Design review of a minibinder against 5-formyltetrahydrofolate cyclo-ligase

The starting design was a 69-residue minibinder set against the 5-formyltetrahydrofolate cyclo-ligase of Falseniella ignava.

Target sequence: MDKAELRQNTLTQLANLTGSEREAAELNLMNQFETLIKQRGYRKIGFYYGKFPELTTTKFFEKFPEIDFYLPRIMPKRQLRFHLYKVGDSLEEEWGIPQPIESAPDLDVNELDLLIVPGVAFEPAGYRVGFGGGYYDRVLKDLKTPTVSLIFKEQWNQQRVWELNEFDLPVQQVIIDQRETISE

Starting binder sequence: METKKTYNIKVANPDTDEYVERKADTLAEAFKIIDKANAESRNEDDEGPVVRGFIYALEGDELQGYNIY

The predicted pose of the binder on its target:
């Protein structure tokens, strides 16, 4: 399948996921995330700023004030630096993308305990279709930090339906929302 | 009355703050425009700036944008 068509189909489905069903999906992902971080003792976690129809990531930052969350700041040569974000900190926008200001404390991505990786579509080997910038494929290269993606069911593909190129790299774990959809 | 949805794409070089606006009839076409612009902006060492795009649709007064990473 063409990646652009897959992005369109998936994002359209996510935009249609609203109301109590979306709230249940996000709560389920939050609960799975909480279990993971408590079991592993994670304290320094790279995340991203999600904008609808993406996961509402700010809810995670509010729920776990004891966690040091780091958000990406775009750098030259398709690089990302990860800067500490606390709820209420100033963010600047880089063409509609909120990011930490340059003076916020930063670290090397290998110093994180966990990196949460965004994307549009995912499959069982951990490969993804992103938004097309290639920034996270560069982050993933030679990364030692554990990687997880938190996704809605609509983002899951039981079989990969797109072609990989030599620069595509997988995340180590995909956590899928387990919202209840059965009426009985 | 039915209205057609048009996607607007801002394709910009972050090093110059210049941009070009493009239009697409579908979201898939909009992503192809971004993908093509990114592919054309790379140098031999894949070190050049990514051409950034912001895809939005105007339907009534609502604006939707997509992050490009």
């Amino acid at each position: 399948m063409d990646k652009a068509e897959l992005r369109q189909n998936t994002l359209t489905q996510l935009a249609n996921l609203t109301g109590s069903e979306r709230e249940a999906a996000e709560l389920n992902l939050m609960n799975q995330f909480e279990t993971l971080i408590k079991q592993r003792g994670y304290r320094k976690i790279g995340f991203y700023y999600g904008k609808f129809p993406e996961l509402t990531t700010t809810k995670f930052f509010e729920k776990f004030p004891e966690i040091d969350f780091y958000l990406p700041r775009i750098m030259p040569k398709r690089q990302l630096r990860f800067h500490l974000y606390k709820v209420g900190d100033s963010l600047e926008e880089e063409w509609g993308i909120p990011q930490p200001i340059e003076s916020a404390p930063d670290l090397d991505v290998n110093e994180l305990d966990l990196l949460i990786v965004p994307g549009v579509a995912f499959e069982p080997a951990g490969y993804r279709v992103g938004f097309g910038g290639g920034y996270y494929d560069r982050v993933l290269k030679d990364l030692k930090t554990p990687t997880v993606s938190l996704i809605f069911k609509e983002q899951w593909n039981q079989q990969r339906v797109w072609e990989l190129n030599e620069f595509d790299l997988p995340v180590q774990q995909v956590i899928i929302d387990q919202r209840e959809t059965i009426s009985e | 009355m039915e209205t057609k949805k048009t996607y607007n794409i801002k394709v910009a070089n972050p090093d110059t703050d210049e941009y070009v606006e493009r239009k697409a009839d579908t979201l898939a076409e909009a992503f192809k425009i971004i993908d093509k612009a990114n592919a054309e902006s790379r140098n031999e060492d894949d070190e050049g700036p990514v051409v950034r795009g912001f895809i939005y649709a105007l339907e009534g007064d609502e604006l939707q944008g997509y992050n490009i990473y």

The binder's helix lay against the target's N-terminal helix, its strands met the target's W95 and I97, and a charged loop reached the target's K77, R78 and R138. All structures here were computed, and every gain, loss or tie is an estimate rather than a measurement. Each candidate was compared with its parent, the best design up to that point. Residues belong to the binder unless marked as the target's.

1. The first candidate carried E47G and E62D. Loop residue E47 had formed a salt bridge with target K77, while E62 had no lasting contact. With these mutations introduced, predicted affinity rose. G47 only grazed target F167, but K32 gained a salt bridge to target E5, and R42 no longer sat near target R78 and R138. A more flexible loop may have relieved that repulsion. Both mutations were carried forward.

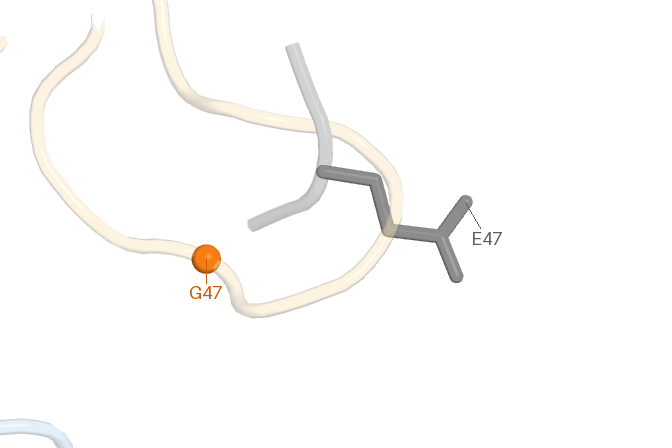
E47G, with the old binder overlaid on the new pose and no target residue near enough to draw; close-ups show old side chains gray, new ones orange and target residues blue. These views use one predicted model apiece and draw its polar contacts as dashes; a bond that most other predictions lack is treated as absent in the text.

2. F31Y came with V50D. F31, on the helix, had packed against target A4, R7, L11 and F131, and the backbone of V50 had hydrogen-bonded to target R78. Against the parent, the pair likely lost on binding. No reliable pose emerged. A hydroxyl may be unwelcome in the largely nonpolar site around F31, though V50D could also have been responsible.

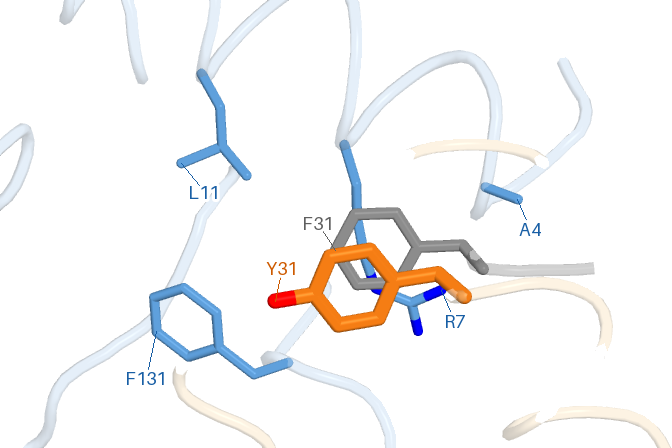
F31Y beside target A4, R7, L11 and F131.

3. F31H and K32F changed neighbouring helix positions. F31 had occupied that same site, and K32 had paired with target D2 and E5. The computed verdict for binding was severe impairment. The binder could not be placed with confidence. Histidine is smaller and more polar than phenylalanine, and F32 could form no salt bridges, so either may have loosened the helix.

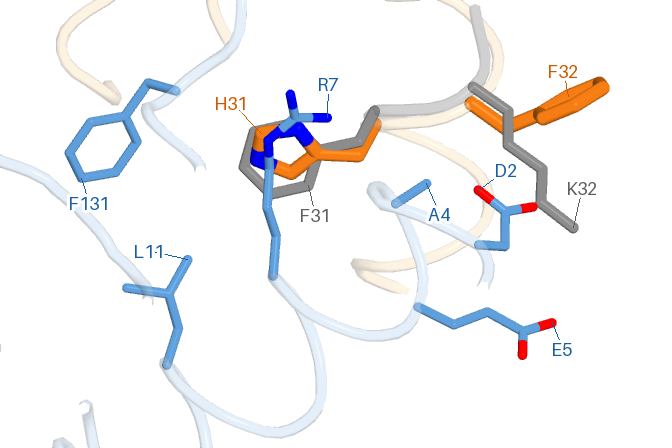
F31H and K32F, overlaid on the parent's pose, with target D2, A4, E5, R7, L11 and F131.

4. G47D and V50I altered the loop, where G47 had brushed target F167 and V50 had bonded through its backbone to target R78. With both introduced, modelled affinity fell. D47 scarcely reached target K77 and R138, while I50 packed on target R78, G133 and Y135 without the hydrogen bond. R42 again approached target R78, suggesting that an acid at position 47 favored the earlier, repulsive arrangement.

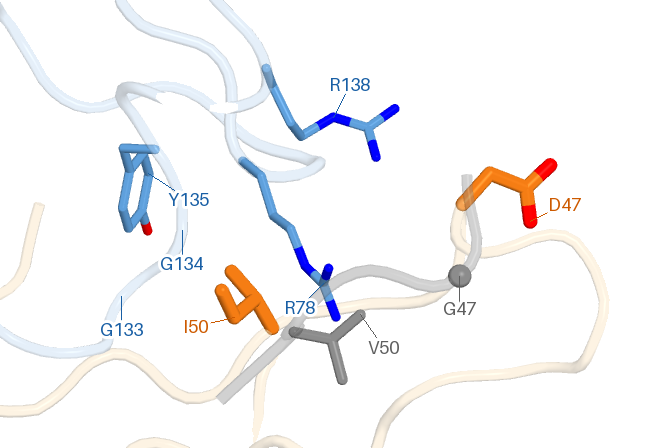
G47D and V50I near target R78, G133, Y135 and R138.

5. This candidate combined N38R and R52A. N38, on the helix, had hydrogen-bonded to the backbone of target G132. R52 had packed on target R78 and W95 and paired with target E94. The candidate was predicted to beat the parent by a wide margin. R38 reached target G134 and formed a salt bridge with target D137, while A52 kept contact with target W95. The new bridge may have helped, as may removing a bulky positive side chain beside target R78. Both mutations were kept.

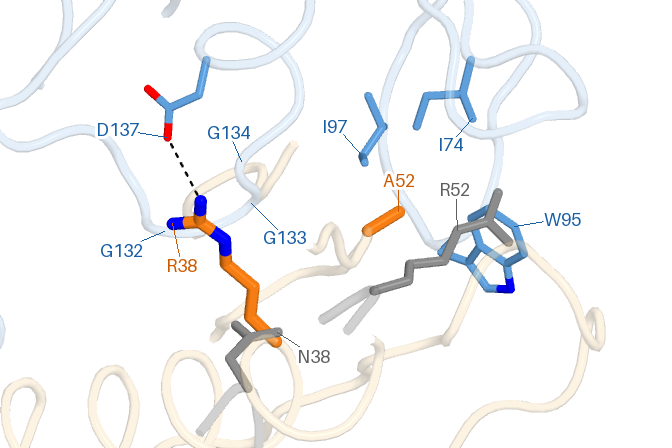
N38R and R52A with target I74, W95, G132, G134 and D137.

6. D45Y and D46M replaced two loop acids, which had formed salt bridges with target R138 and K141 respectively. The predicted effect on binding was a large impairment. Neither new residue held a contact, and R38 lost its bridge to target D137. Uncharged, bulky side chains probably had little to offer this basic patch.

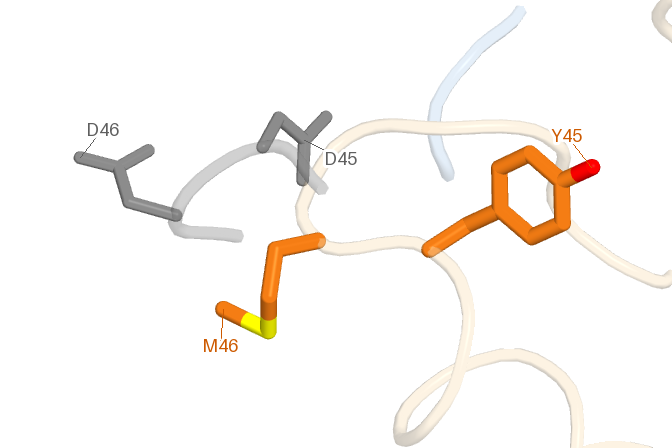
D45Y and D46M, with the old binder overlaid on the new pose and no target residue within drawing range.

7. Y19F was paired with L27K. Y19, on a strand, had rested on target W95, and L27, on the helix, had packed against target Q8 and L11. With these mutations, computed affinity dropped sharply. The pose became uncertain. Placing a charge against the target's leucine seems the likelier cause, but the lost tyrosine hydroxyl was not tested separately.

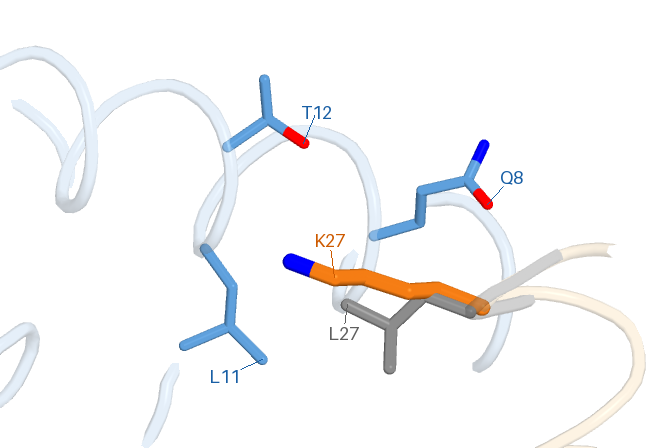
L27K, overlaid on the parent's pose, with target Q8, L11 and T12.

8. Next came K32L and N43T. In this parent K32 had packed on target A4, and N43 had only skimmed target R78. Against the parent, the candidate likely lost heavily on binding. It had no dependable pose. Those few contacts explain little, although lysine plausibly suited the nearby target D2 and E5 better than a hydrophobic residue did.

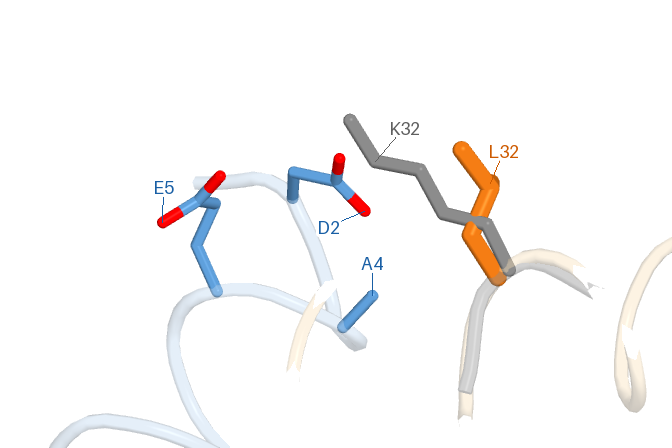
K32L, overlaid on the parent's pose, with target D2, A4 and E5.

9. S41E and R42A sat where the helix ran into the loop. The backbone of S41 had hydrogen-bonded to target R78, and R42 had packed on target F167. The modelled verdict was essentially no change. E41 made no lasting contact, but A42 took over the backbone bond to target R78, and P14 gained packing on target I74 and W95. Gains and losses may have cancelled, and the parent was retained.

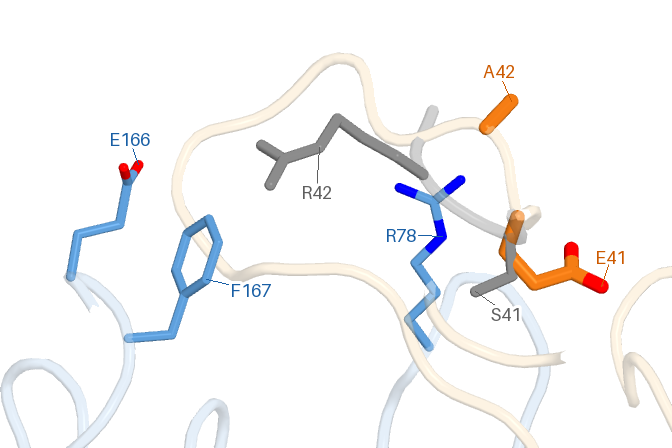
S41E and R42A near target R78, E166 and F167.

10. D35P and D45A each removed a salt bridge, from the helix to target R7 and from the loop to target R138. With the pair introduced, expected affinity fell steeply. No trustworthy pose was found. Besides the lost charges, proline lacks the backbone NH that a helix needs and may have distorted it.

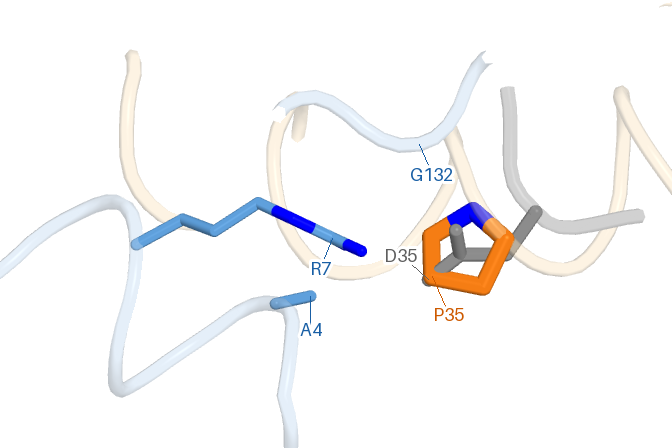
D35P, overlaid on the parent's pose, with target A4, R7 and G132.

11. I68M and Y69F changed the C-terminus. I68 had packed on target F131, and Y69 had nestled among target P72, I97, Y135 and Y136. The prediction put this candidate far behind the parent on binding. Its placement was unreliable. Both mutations were conservative, so the branched shape of isoleucine or the hydroxyl of tyrosine may have mattered, though the contacts did not show which.

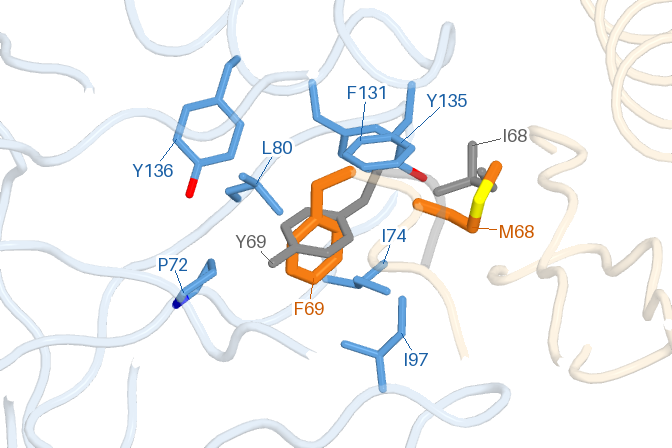
I68M and Y69F among target P72, I97, F131, Y135 and Y136.

12. D17E accompanied I34T. D17, on a strand, had hardly reached target W95, and I34, on the helix, had packed on target G132. The computed verdict for binding was improvement. E17 and P14 now packed on target W95, while T34 merely grazed target G132 and R38 lost its bridge to target D137. Glutamate's extra methylene may have helped cover the tryptophan, though its share was not isolated. This candidate became the parent.

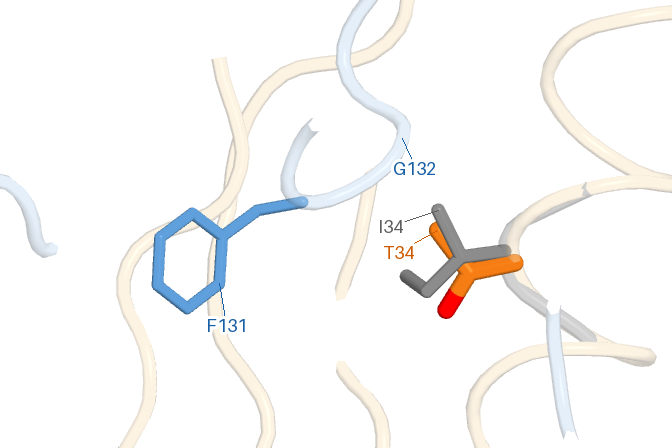
I34T beside target F131 and G132.

13. A28G and F54V both shrank side chains. A28, on the helix, had packed on target A4, E5 and Q8, and F54, on a strand, had covered target W95 and G96. With both in place, predicted affinity fell a long way. The binder shifted, G28 kept only a backbone bond to target Q8, and V54 touched only target W95, which Y19 no longer reached. Lost packing at either site could account for this.

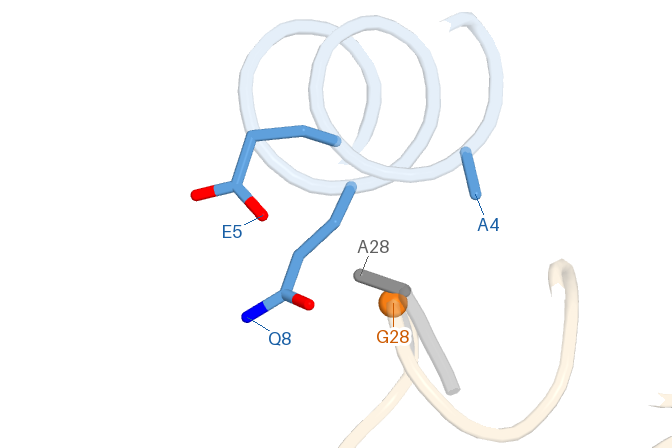
A28G with target A4, E5 and Q8.

14. D35N was combined with F54V. D35 had paired with target R7, and F54 had lain over target W95 and G96. Against the parent, the pair likely lost badly on binding. No convincing pose remained. Asparagine preserves aspartate's size but not its charge, which points to the salt bridge, yet F54V had also appeared in the previous large loss.

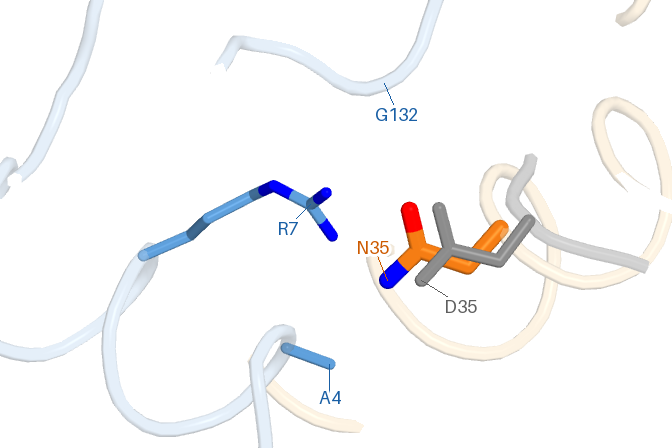
D35N, overlaid on the parent's pose, with target A4, R7 and G132.

15. V51Y and I68F introduced aromatic rings. V51 had made a backbone-to-backbone hydrogen bond with target G133, and I68 had packed on target F131. The predicted verdict was a major impairment of binding. The backbone of Y51 bonded to target R78 instead, F68 made only glancing contacts, and D15 lost its salt bridge to target R78. The rings may have been too bulky to sit close to the target's glycine-rich loop.

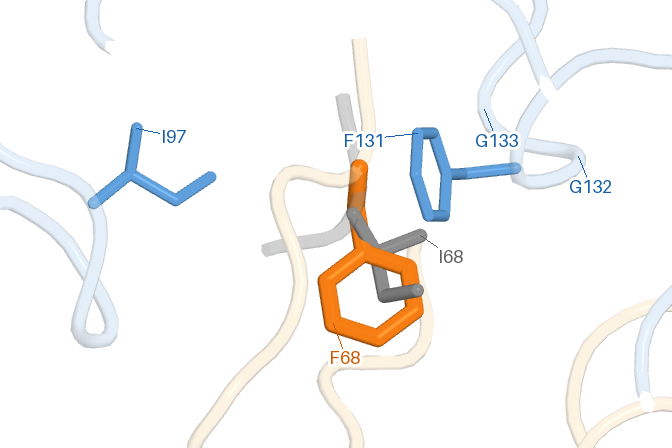
I68F near target I97, F131, G132 and G133.

16. Y19E and F31E exchanged rings for acids. Y19 had packed on target W95, and F31 on target A4, R7, L11 and F131. With these introduced, modelled affinity plunged. The binder had no well-defined pose. Despite the nearby target R7, a carboxylate probably could not replace the nonpolar packing of F31, in keeping with the other polar substitutions there.

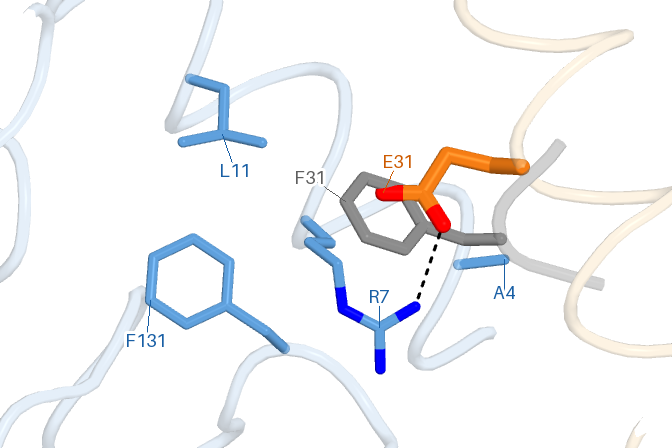
F31E with target A4, R7, L11 and F131.

17. L27I came with R42L. L27 had packed on target Q8 and L11, and R42 had touched target F167 and paired with target E166. The candidate was predicted to trail the parent by far. Its pose was again uncertain. Because an earlier parent had tolerated R42A alongside S41E, suspicion fell on isoleucine's branching in the helix, although the lost bridge to target E166 may also have counted.

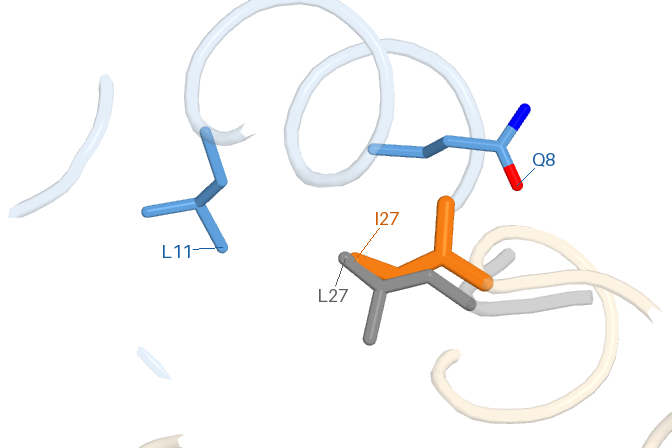
L27I, overlaid on the parent's pose, with target Q8 and L11.

18. N13A was paired with P49W. N13 had lightly touched target R78, and loop residue P49 had packed on target F167. The computed verdict for binding was a large impairment. The binder moved, A13 held no contact, and W49 only brushed target K77 and R78. P14 also left target W95. Replacing a rigid proline with a large ring may have reshaped the loop.

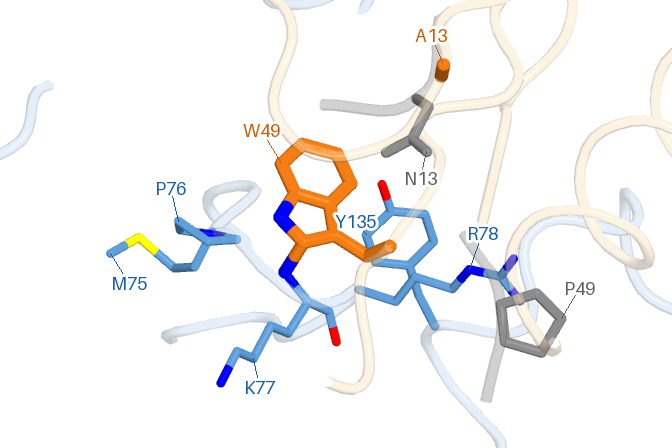
N13A and P49W, with the old binder overlaid on the new pose, near target P76, K77, R78 and Y135.

The best design overall was candidate 12, carrying D17E, I34T, N38R, E47G, R52A and E62D. It was predicted to bind far better than the starting design, with a confidently modelled interface.

Final binder sequence: METKKTYNIKVANPDTEEYVERKADTLAEAFKITDKARAESRNEDDGGPVVAGFIYALEGDDLQGYNIY

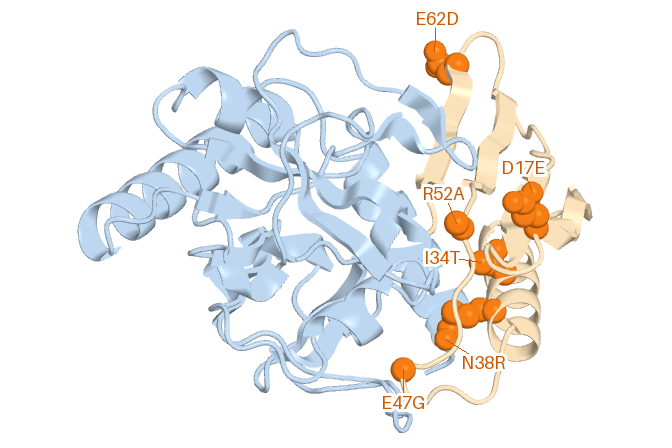
The final complex, with the target pale blue, the binder pale orange and side chains changed from the start as orange spheres.

Mutations always came in pairs, so preferences at single positions remain inferences. Against the target's N-terminal helix, the predictions favored close nonpolar packing from L27, A28 and F31, flanked by K32 near target D2 and D35 opposite target R7. Around target W95 they favored broad coverage by P14, E17, Y19 and F54. In the loop they favored glycine at 47, proline at 49, and acids at 45 and 46 facing target R138 and K141. Arginine at 38 and alanine at 52 together gave the largest predicted gain. V51 held its backbone against target G133, while I68 and Y69 packed on target F131 and the site lined by target P72, I97 and Y136.

The predictions argued against polar residues at 31, hydrophobic ones at 32, neutralizing 35, 45 or 46, shrinking 28 or 54, and large rings at 49, 51 or 68. Even conservative changes at 27, 68 and 69 accompanied large predicted losses.